# A minibinder on the methionine-rich face of Cu-Zn superoxide dismutase

A methionine on a β-strand lay at the centre of this site on Cu-Zn superoxide dismutase, with further methionines around it. Such flexible, nonpolar side chains can mould themselves to a partner, here a helical minibinder of 63 residues.

Target sequence: MNPMIGGHFQSAANQAIQGMLMVHVMDGHLMLKGKVMGLKPNSEHGFHIHEVGDCSKADFSSAGGHFNPAKTKHGAPDDVHHAGDLPNLQANAQGEAPIEIMLMDLSVDPGAANTLIGRAVVIHANPDDYTTQPAGNSGGRIACAVISQM

Starting binder: QRMTREEFLESDAFRRDVEELIEDFFGSLEDGPFDRELRESFQRYFRRNPDLMEMLLRRVRAR

Modelled complex:
Amino acid sequence: MNPMIGGHFQSAANQAIQGMLMVHVMDGHLMLKGKVMGLKPNSEHGFHIHEVGDCSKADFSSAGGHFNPAKTKHGAPDDVHHAGDLPNLQANAQGEAPIEIMLMDLSVDPGAANTLIGRAVVIHANPDDYTTQPAGNSGGRIACAVISQM
Amino acid sequence: QRMTREEFLESDAFRRDVEELIEDFFGSLEDGPFDRELRESFQRYFRRNPDLMEMLLRRVRAR
Repeated sequence: MNPMIGGHFQSAANQAIQGMLMVHVMDGHLMLKGKVMGLKPNSEHGFHIHEVGDCSKADFSSAGGHFNPAKTKHGAPDDVHHAGDLPNLQANAQGEAPIEIMLMDLSVDPGAANTLIGRAVVIHANPDDYTTQPAGNSGGRIACAVISQM
Repeated sequence: QRMTREEFLESDAFRRDVEELIEDFFGSLEDGPFDRELRESFQRYFRRNPDLMEMLLRRVRAR
């Protein structure tokens, strides 16, 4: 059967961030879907898949670096970049940011090098500038979600 | 009427609350075999994480 993959966000101690995400498989494509609440109104945040699905450290350092199975440079989603480099989250006036992102070069097969299973999704304090190495100058990690089978 | 947590997690009220969260976080899901499996997965997830469900519902309903 097709596994249902996703999780919920754990917030950094100085934040009140809540949210959920899932990986939706449709016609040979993967979509990351969900929503984040409790962001600063009208703010923009770096949004990345990280290699290790471990949100246990208070600063989320346990998640490791950006997921980069192809060992490329950090970049914009439509350029040469890490497989885990996602478009920035955009919070509306209510501090909510929808997630609806087509995933490229990623898999739901647990045995694949580019699998999403067992990774983490991290929200950063600042916007990803899409050029600065290694992390787009996104600042600290303010929320973390483990991607697992639901 | 008040239910125990165990009774609630098997109730139609629980299933309706899960649907509310699915709708709020993911929008309406299209009908189909995959949609049924998705709903069941969220029900299992929230049965294992009832405090999370309560927290999310509180936040969603406070808007």

The central methionine, target M20, touched binder helices 2, 3 and 4. Helix 2 laid F25 and F26 across the target's strands, helix 3 reached toward target M4, H8 and M150, and helix 4 ran past target Q18 and M37.

All structures, and all verdicts on whether binding rose, fell or held steady, came from computation rather than measurement. Each variant was built on and compared with the reference, the best design up to that point.

## The central methionine and its borders

The first variant combined Y45->W, F46->Y and R63->L, and it scored far below the reference. Binder Y45 had hydrogen-bonded to target H8. Tryptophan still lay against target M20 and M150 and reached G6 and G7, but lacked that bond. Binder Y46 lost the phenylalanine's contact with target M20, and L63 could not replace the arginine's salt bridge to target E96. Any of these losses could have contributed.

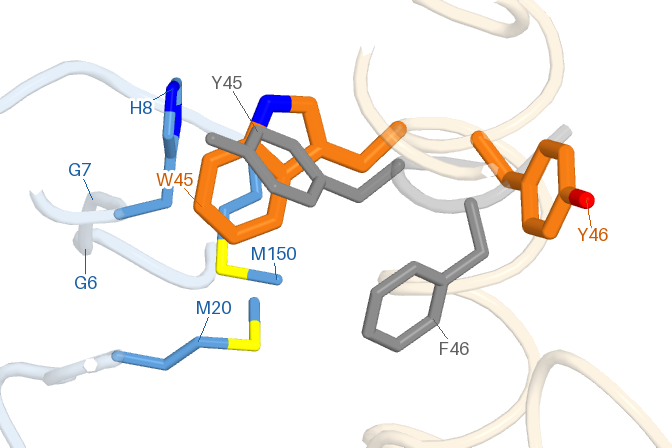
Y45->W and F46->Y near target G6, G7, H8, M20 and M150, with old side chains gray, new ones orange and target residues blue. Throughout, dashed lines are the polar contacts of just the one model drawn; a bond that most other predictions lack is treated as absent in the text.

Together, R59->M, V60->A and R63->G were expected to hurt. Binder R59 had hydrogen-bonded to target Q18 and the backbone of A16, whereas methionine kept only the packing against Q18 and M37. Alanine at binder position 60 hardly reached target M37, and glycine gave up the salt bridge to target E96. The end of helix 4 thus lost both polar and nonpolar contacts.

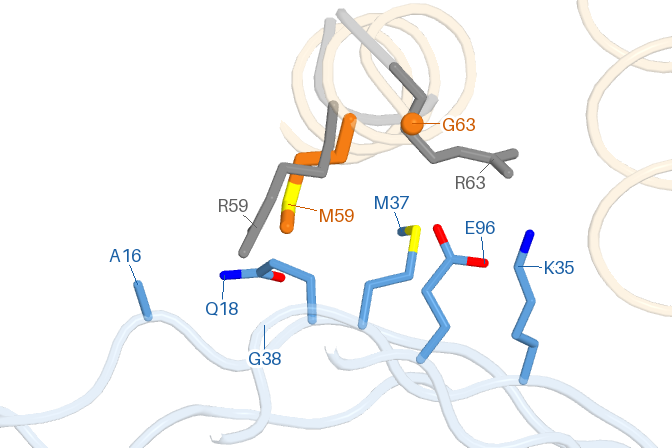
R59->M and R63->G with target A16, Q18, K35, M37 and E96.

With F25->Y, F26->W and L56->Y, the binder was much less likely to bind, by the model. Both replacement rings on helix 2 kept their target neighbours, and binder W26 and Y56 added hydrogen bonds to the backbones of target K33 and G19, respectively. However, binder R59 lost its bond to target A16 and its packing on Q18. The larger, more polar side chains may have fitted the strands less well, though the contacts did not clearly explain so large a drop.

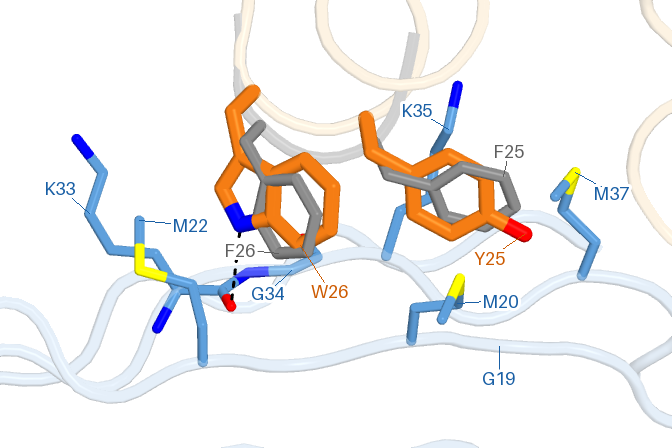
F26->W and F25->Y over target G19, M20, M22, K33, G34, K35 and M37.

## Helix 3 and the target's N-terminal loop

S41->K alone was predicted to be strongly deleterious. Like the serine, the lysine touched target M4, but the whole binder shifted. Binder N49 and D51 met target H8, while binder F42 and F46 left target M20 and binder F34 left target H24. A long, charged side chain probably could not be accommodated here without displacing the helix from the nonpolar centre.

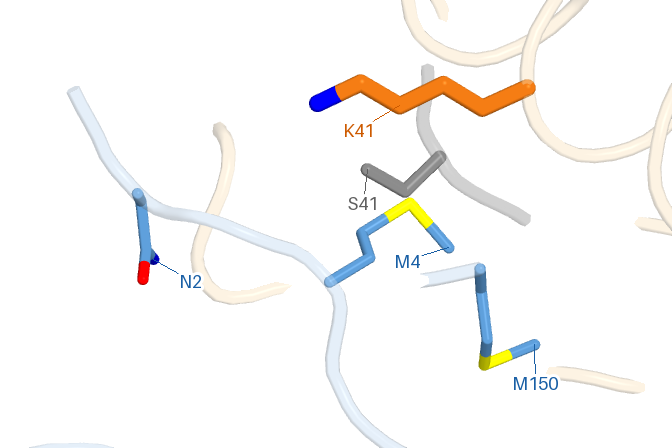
S41->K beside target N2, M4 and M150.

The variant carrying E37->D scored above the reference. The binder's glutamate had only grazed target M1, N2 and M4, whereas aspartate packed against N2 and hydrogen-bonded to it. Nearby, binder E40 gained contact with target M1, binder S41 bonded to the backbone of target M4, and binder Y45 packed against target H8. Shortening the side chain by one methylene apparently placed the carboxylate better and let helix 3 settle against the loop. This variant became the reference.

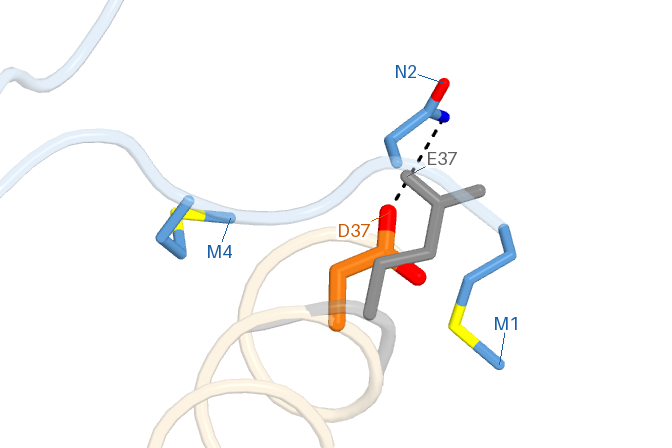
E37->D beside target M1, N2 and M4.

## The strands beneath helices 2 and 4

R59->F was inferior by the score. The ring packed against target Q18 and M37 as the arginine had, but could not hydrogen-bond to Q18 or the backbone of A16. Helix 3 also lost contacts with target M1, M4 and H8. The missing bonds at position 59 were a plausible cost in this background, although the effect was not purely local.

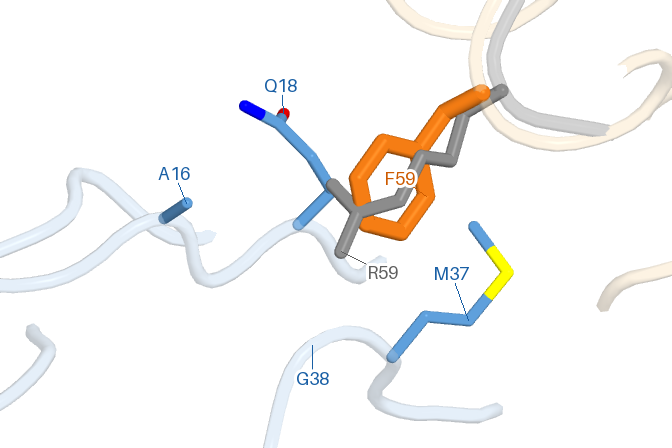
R59->F with target A16, Q18, M37 and G38.

The substitution F26->T was expected to hurt badly. Binder F26 had covered target M20, L21, M22, K33 and G34, and threonine merely brushed the last two. The binder moved, with its F34 leaving target M4 and H24 and its D24 losing the salt bridge to target K35. Because glycine has no side chain, target G34 probably offered a shallow hollow that a flat ring could fill and a short, polar residue could not.

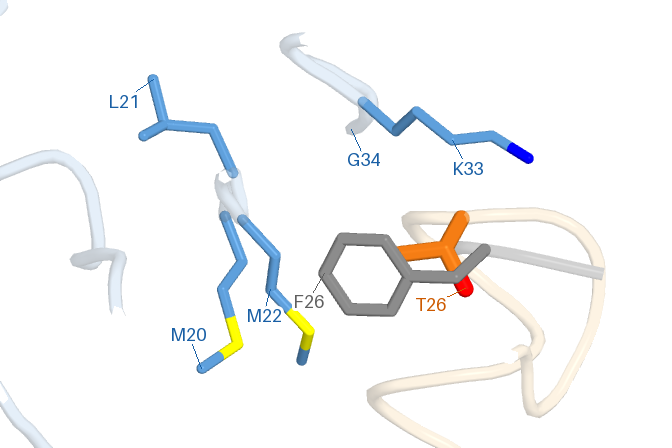
F26->T over target M20, L21, M22, K33 and G34.

## Along the face of helix 3

E40->R, F42->L and F46->L were predicted to be neutral as a set, and were not kept. Arginine lost the glutamate's contact with target M1. Both leucines made only faint contact with target M20, as did binder L42 with target M150. The thinner packing carried no evident penalty, suggesting that these two rings mattered less than binder F26, provided their replacements stayed nonpolar.

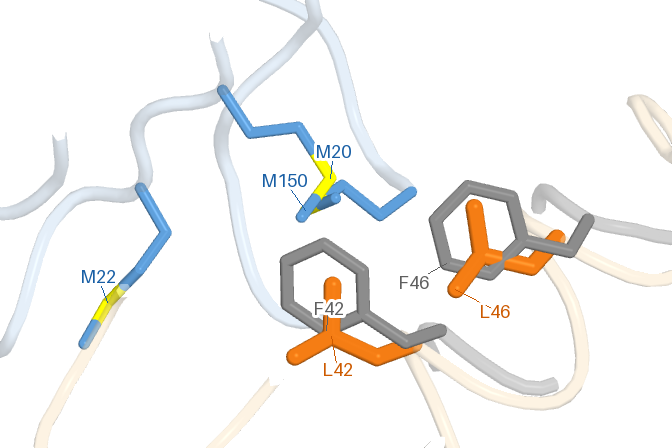
F42->L and F46->L near target M20, M22 and M150.

S41->G left the binder less likely to bind, by the model. Serine had packed against target M4 and hydrogen-bonded to its backbone, while glycine scarcely touched it. Binder F42 gained contact with M4, but binder F34, L38 and E40 lost contacts with target M4, M22 and M1, respectively. Glycine also tends to destabilize helices. Taken with the lysine result, this suggested that position 41 suited a small side chain able to hydrogen-bond.

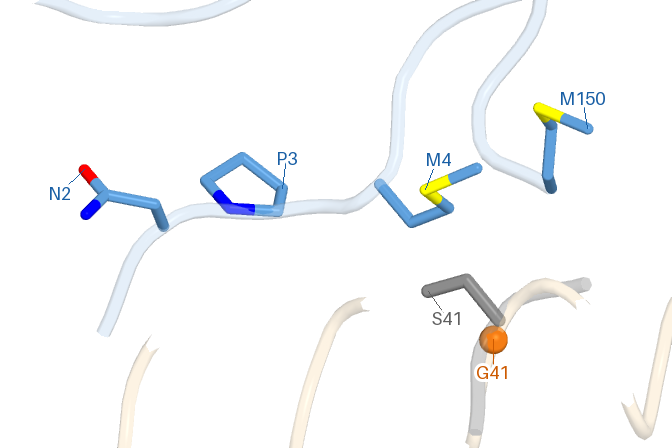
S41->G beside target N2, P3, M4 and M150.

## The outer contacts of helices 3 and 4

A variant with R44->H, L52->I and R59->H was far inferior by the score. In the reference, binder R44 had bonded to the backbone of target M150, but histidine made no lasting contact. Binder H59 kept the packing on target Q18 and M37 without the hydrogen bonds to A16 and Q18, and isoleucine preserved the contact with target H8. Histidine may have been too short to replace either arginine, but the three effects could not be separated.

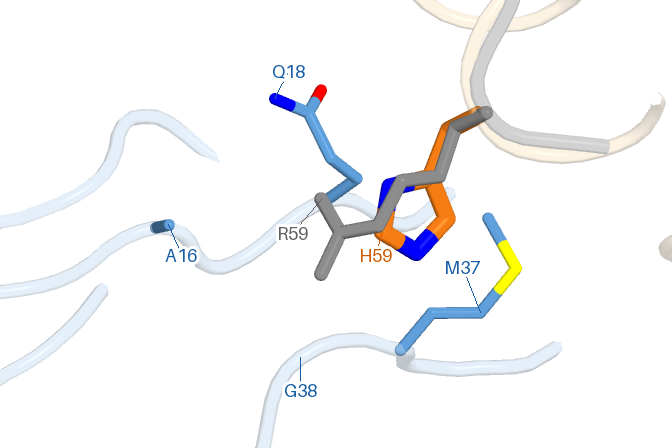
R59->H with target A16, Q18, M37 and G38.

R15->E, F42->M and M55->R were together predicted to be beneficial. Binder position 15 had no stable contact with the target before or after. Methionine at binder position 42 packed against target M20 and M150, just as phenylalanine had, and binder R55 retained only a trace of the earlier contact with target Q18. A flexible side chain may have nested better among the target's methionines, but the contacts did not explain the gain. All three substitutions passed into the new reference.

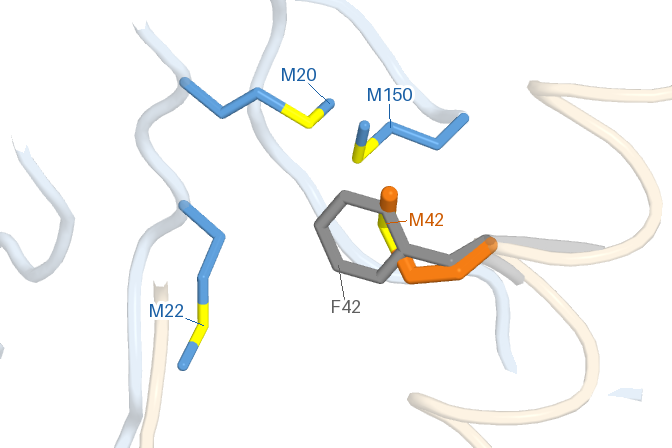
F42->M near target M20, M22 and M150.

Combining D24->V, L52->V and R59->F gave a variant that scored level with the reference, which stayed in place. Binder V24 lost the salt bridge to target K35 but kept the backbone hydrogen bond to it. Binder V52 still touched target H8. F59 again packed without the arginine's hydrogen bonds, and binder R63 took up contact with target M37 as binder V60 lost it.

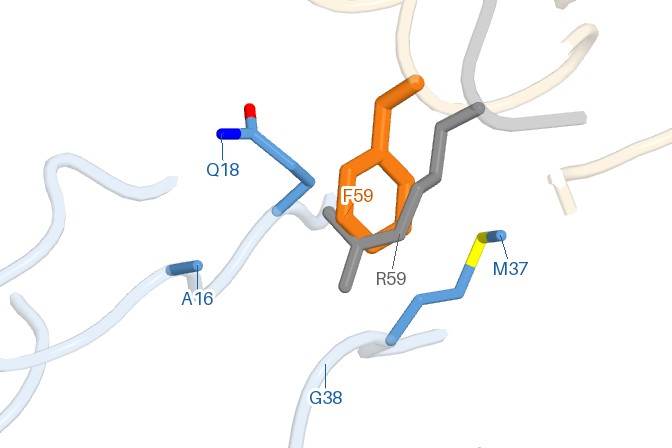
R59->F, from the variant with D24->V and L52->V, near target A16, Q18 and M37.

F8->Y with L52->V and R59->F was expected neither to help nor to hurt, and was not adopted. Binder position 8, on helix 1, made no steady target contact with either ring. V52 and F59 behaved as in the previous variant, and binder R63 again met target M37. Since R59->F alone had scored lower on an earlier reference, its cost seemed to depend on context. The shared L52->V or the changed reference might have offset it.

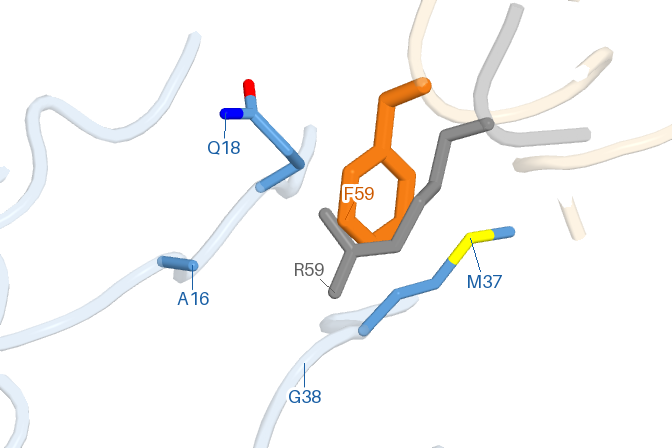
R59->F, from the variant with F8->Y and L52->V, near target A16, Q18 and M37.

## The rim of the site and the binder's periphery

The combination of D24->K, F34->W and Y45->A scored below the reference. Binder K24 traded the salt bridge with target K35 for one with E96 and touched target M37. Binder W34 kept target M4 and H24 but exchanged M22 for K33. Alanine removed the tyrosine's hydrogen bonds to target H8 and nearly all its packing on G7, H8, M20 and M150. That was the broadest loss and the likeliest cause, though it was not tested alone.

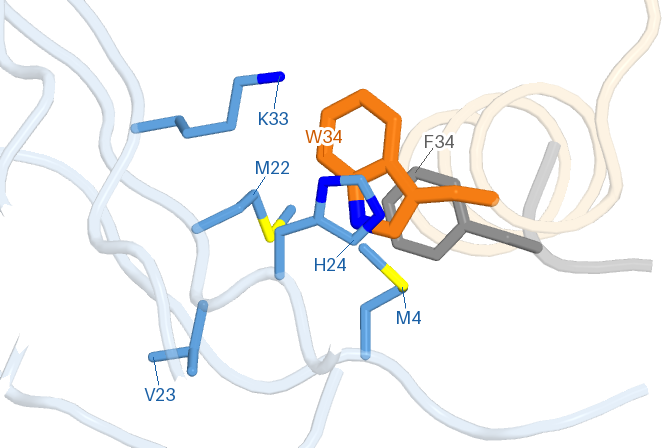
F34->W among target M4, M22, H24 and K33.

T4->S was predicted to be neutral and was left out. Neither side chain in this binder loop made a persistent contact with the target, so removing a methyl group had little to disturb. Binder D37 gained a contact with target M1, to no evident benefit.

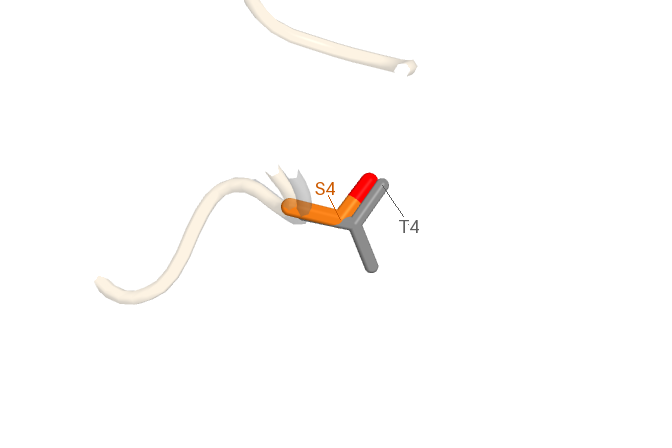
T4->S, with no target residue close enough to be drawn.

With D24->L, the binder was about as likely to bind as before, by the model, and the reference stood. Leucine kept the backbone hydrogen bond to target K35 and replaced the salt bridge with packing on K35 and M37, while binder V60 lost contact with M37. Together with the valine variant, this suggested that the negative charge at binder position 24 was dispensable.

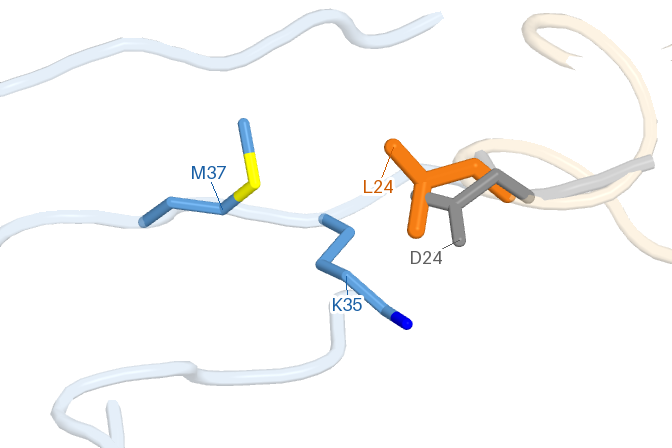
D24->L beside target K35 and M37.

## The interface as a whole

The best design carried R15->E, E37->D, F42->M and M55->R. It scored above the starting binder, and its interface was predicted with confidence.

Final binder: QRMTREEFLESDAFERDVEELIEDFFGSLEDGPFDRDLRESMQRYFRRNPDLMERLLRRVRAR

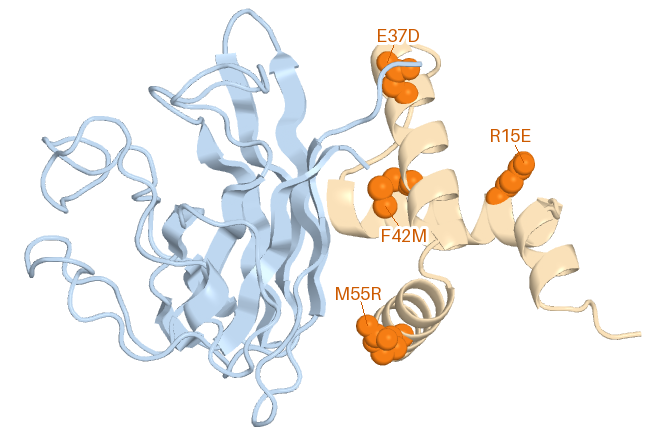
The final complex, with the target pale blue, the binder pale orange and the side chains that differ from the start as orange spheres.

The predictions favored a nonpolar cover over target M20 and its neighbouring methionines. Binder F26 had the clearest support, as a flat ring over the strands, and F25 packed beside it, though it was never varied alone. Binder positions 42 and 46 accepted smaller nonpolar residues within combined variants.

At the edges, the model preferred polar side chains of the right length: aspartate at binder position 37 for target N2, serine at 41 for the backbone of target M4, and probably tyrosine at 45 for target H8. Arginine at binder position 59 suited target A16 and Q18 but was replaceable in some backgrounds, and position 24 tolerated nonpolar residues.

The predictions argued against a small polar residue at binder position 26 and against lysine or glycine at 41. They also disfavored enlarging positions 25, 26 and 56 together, even though that added hydrogen bonds.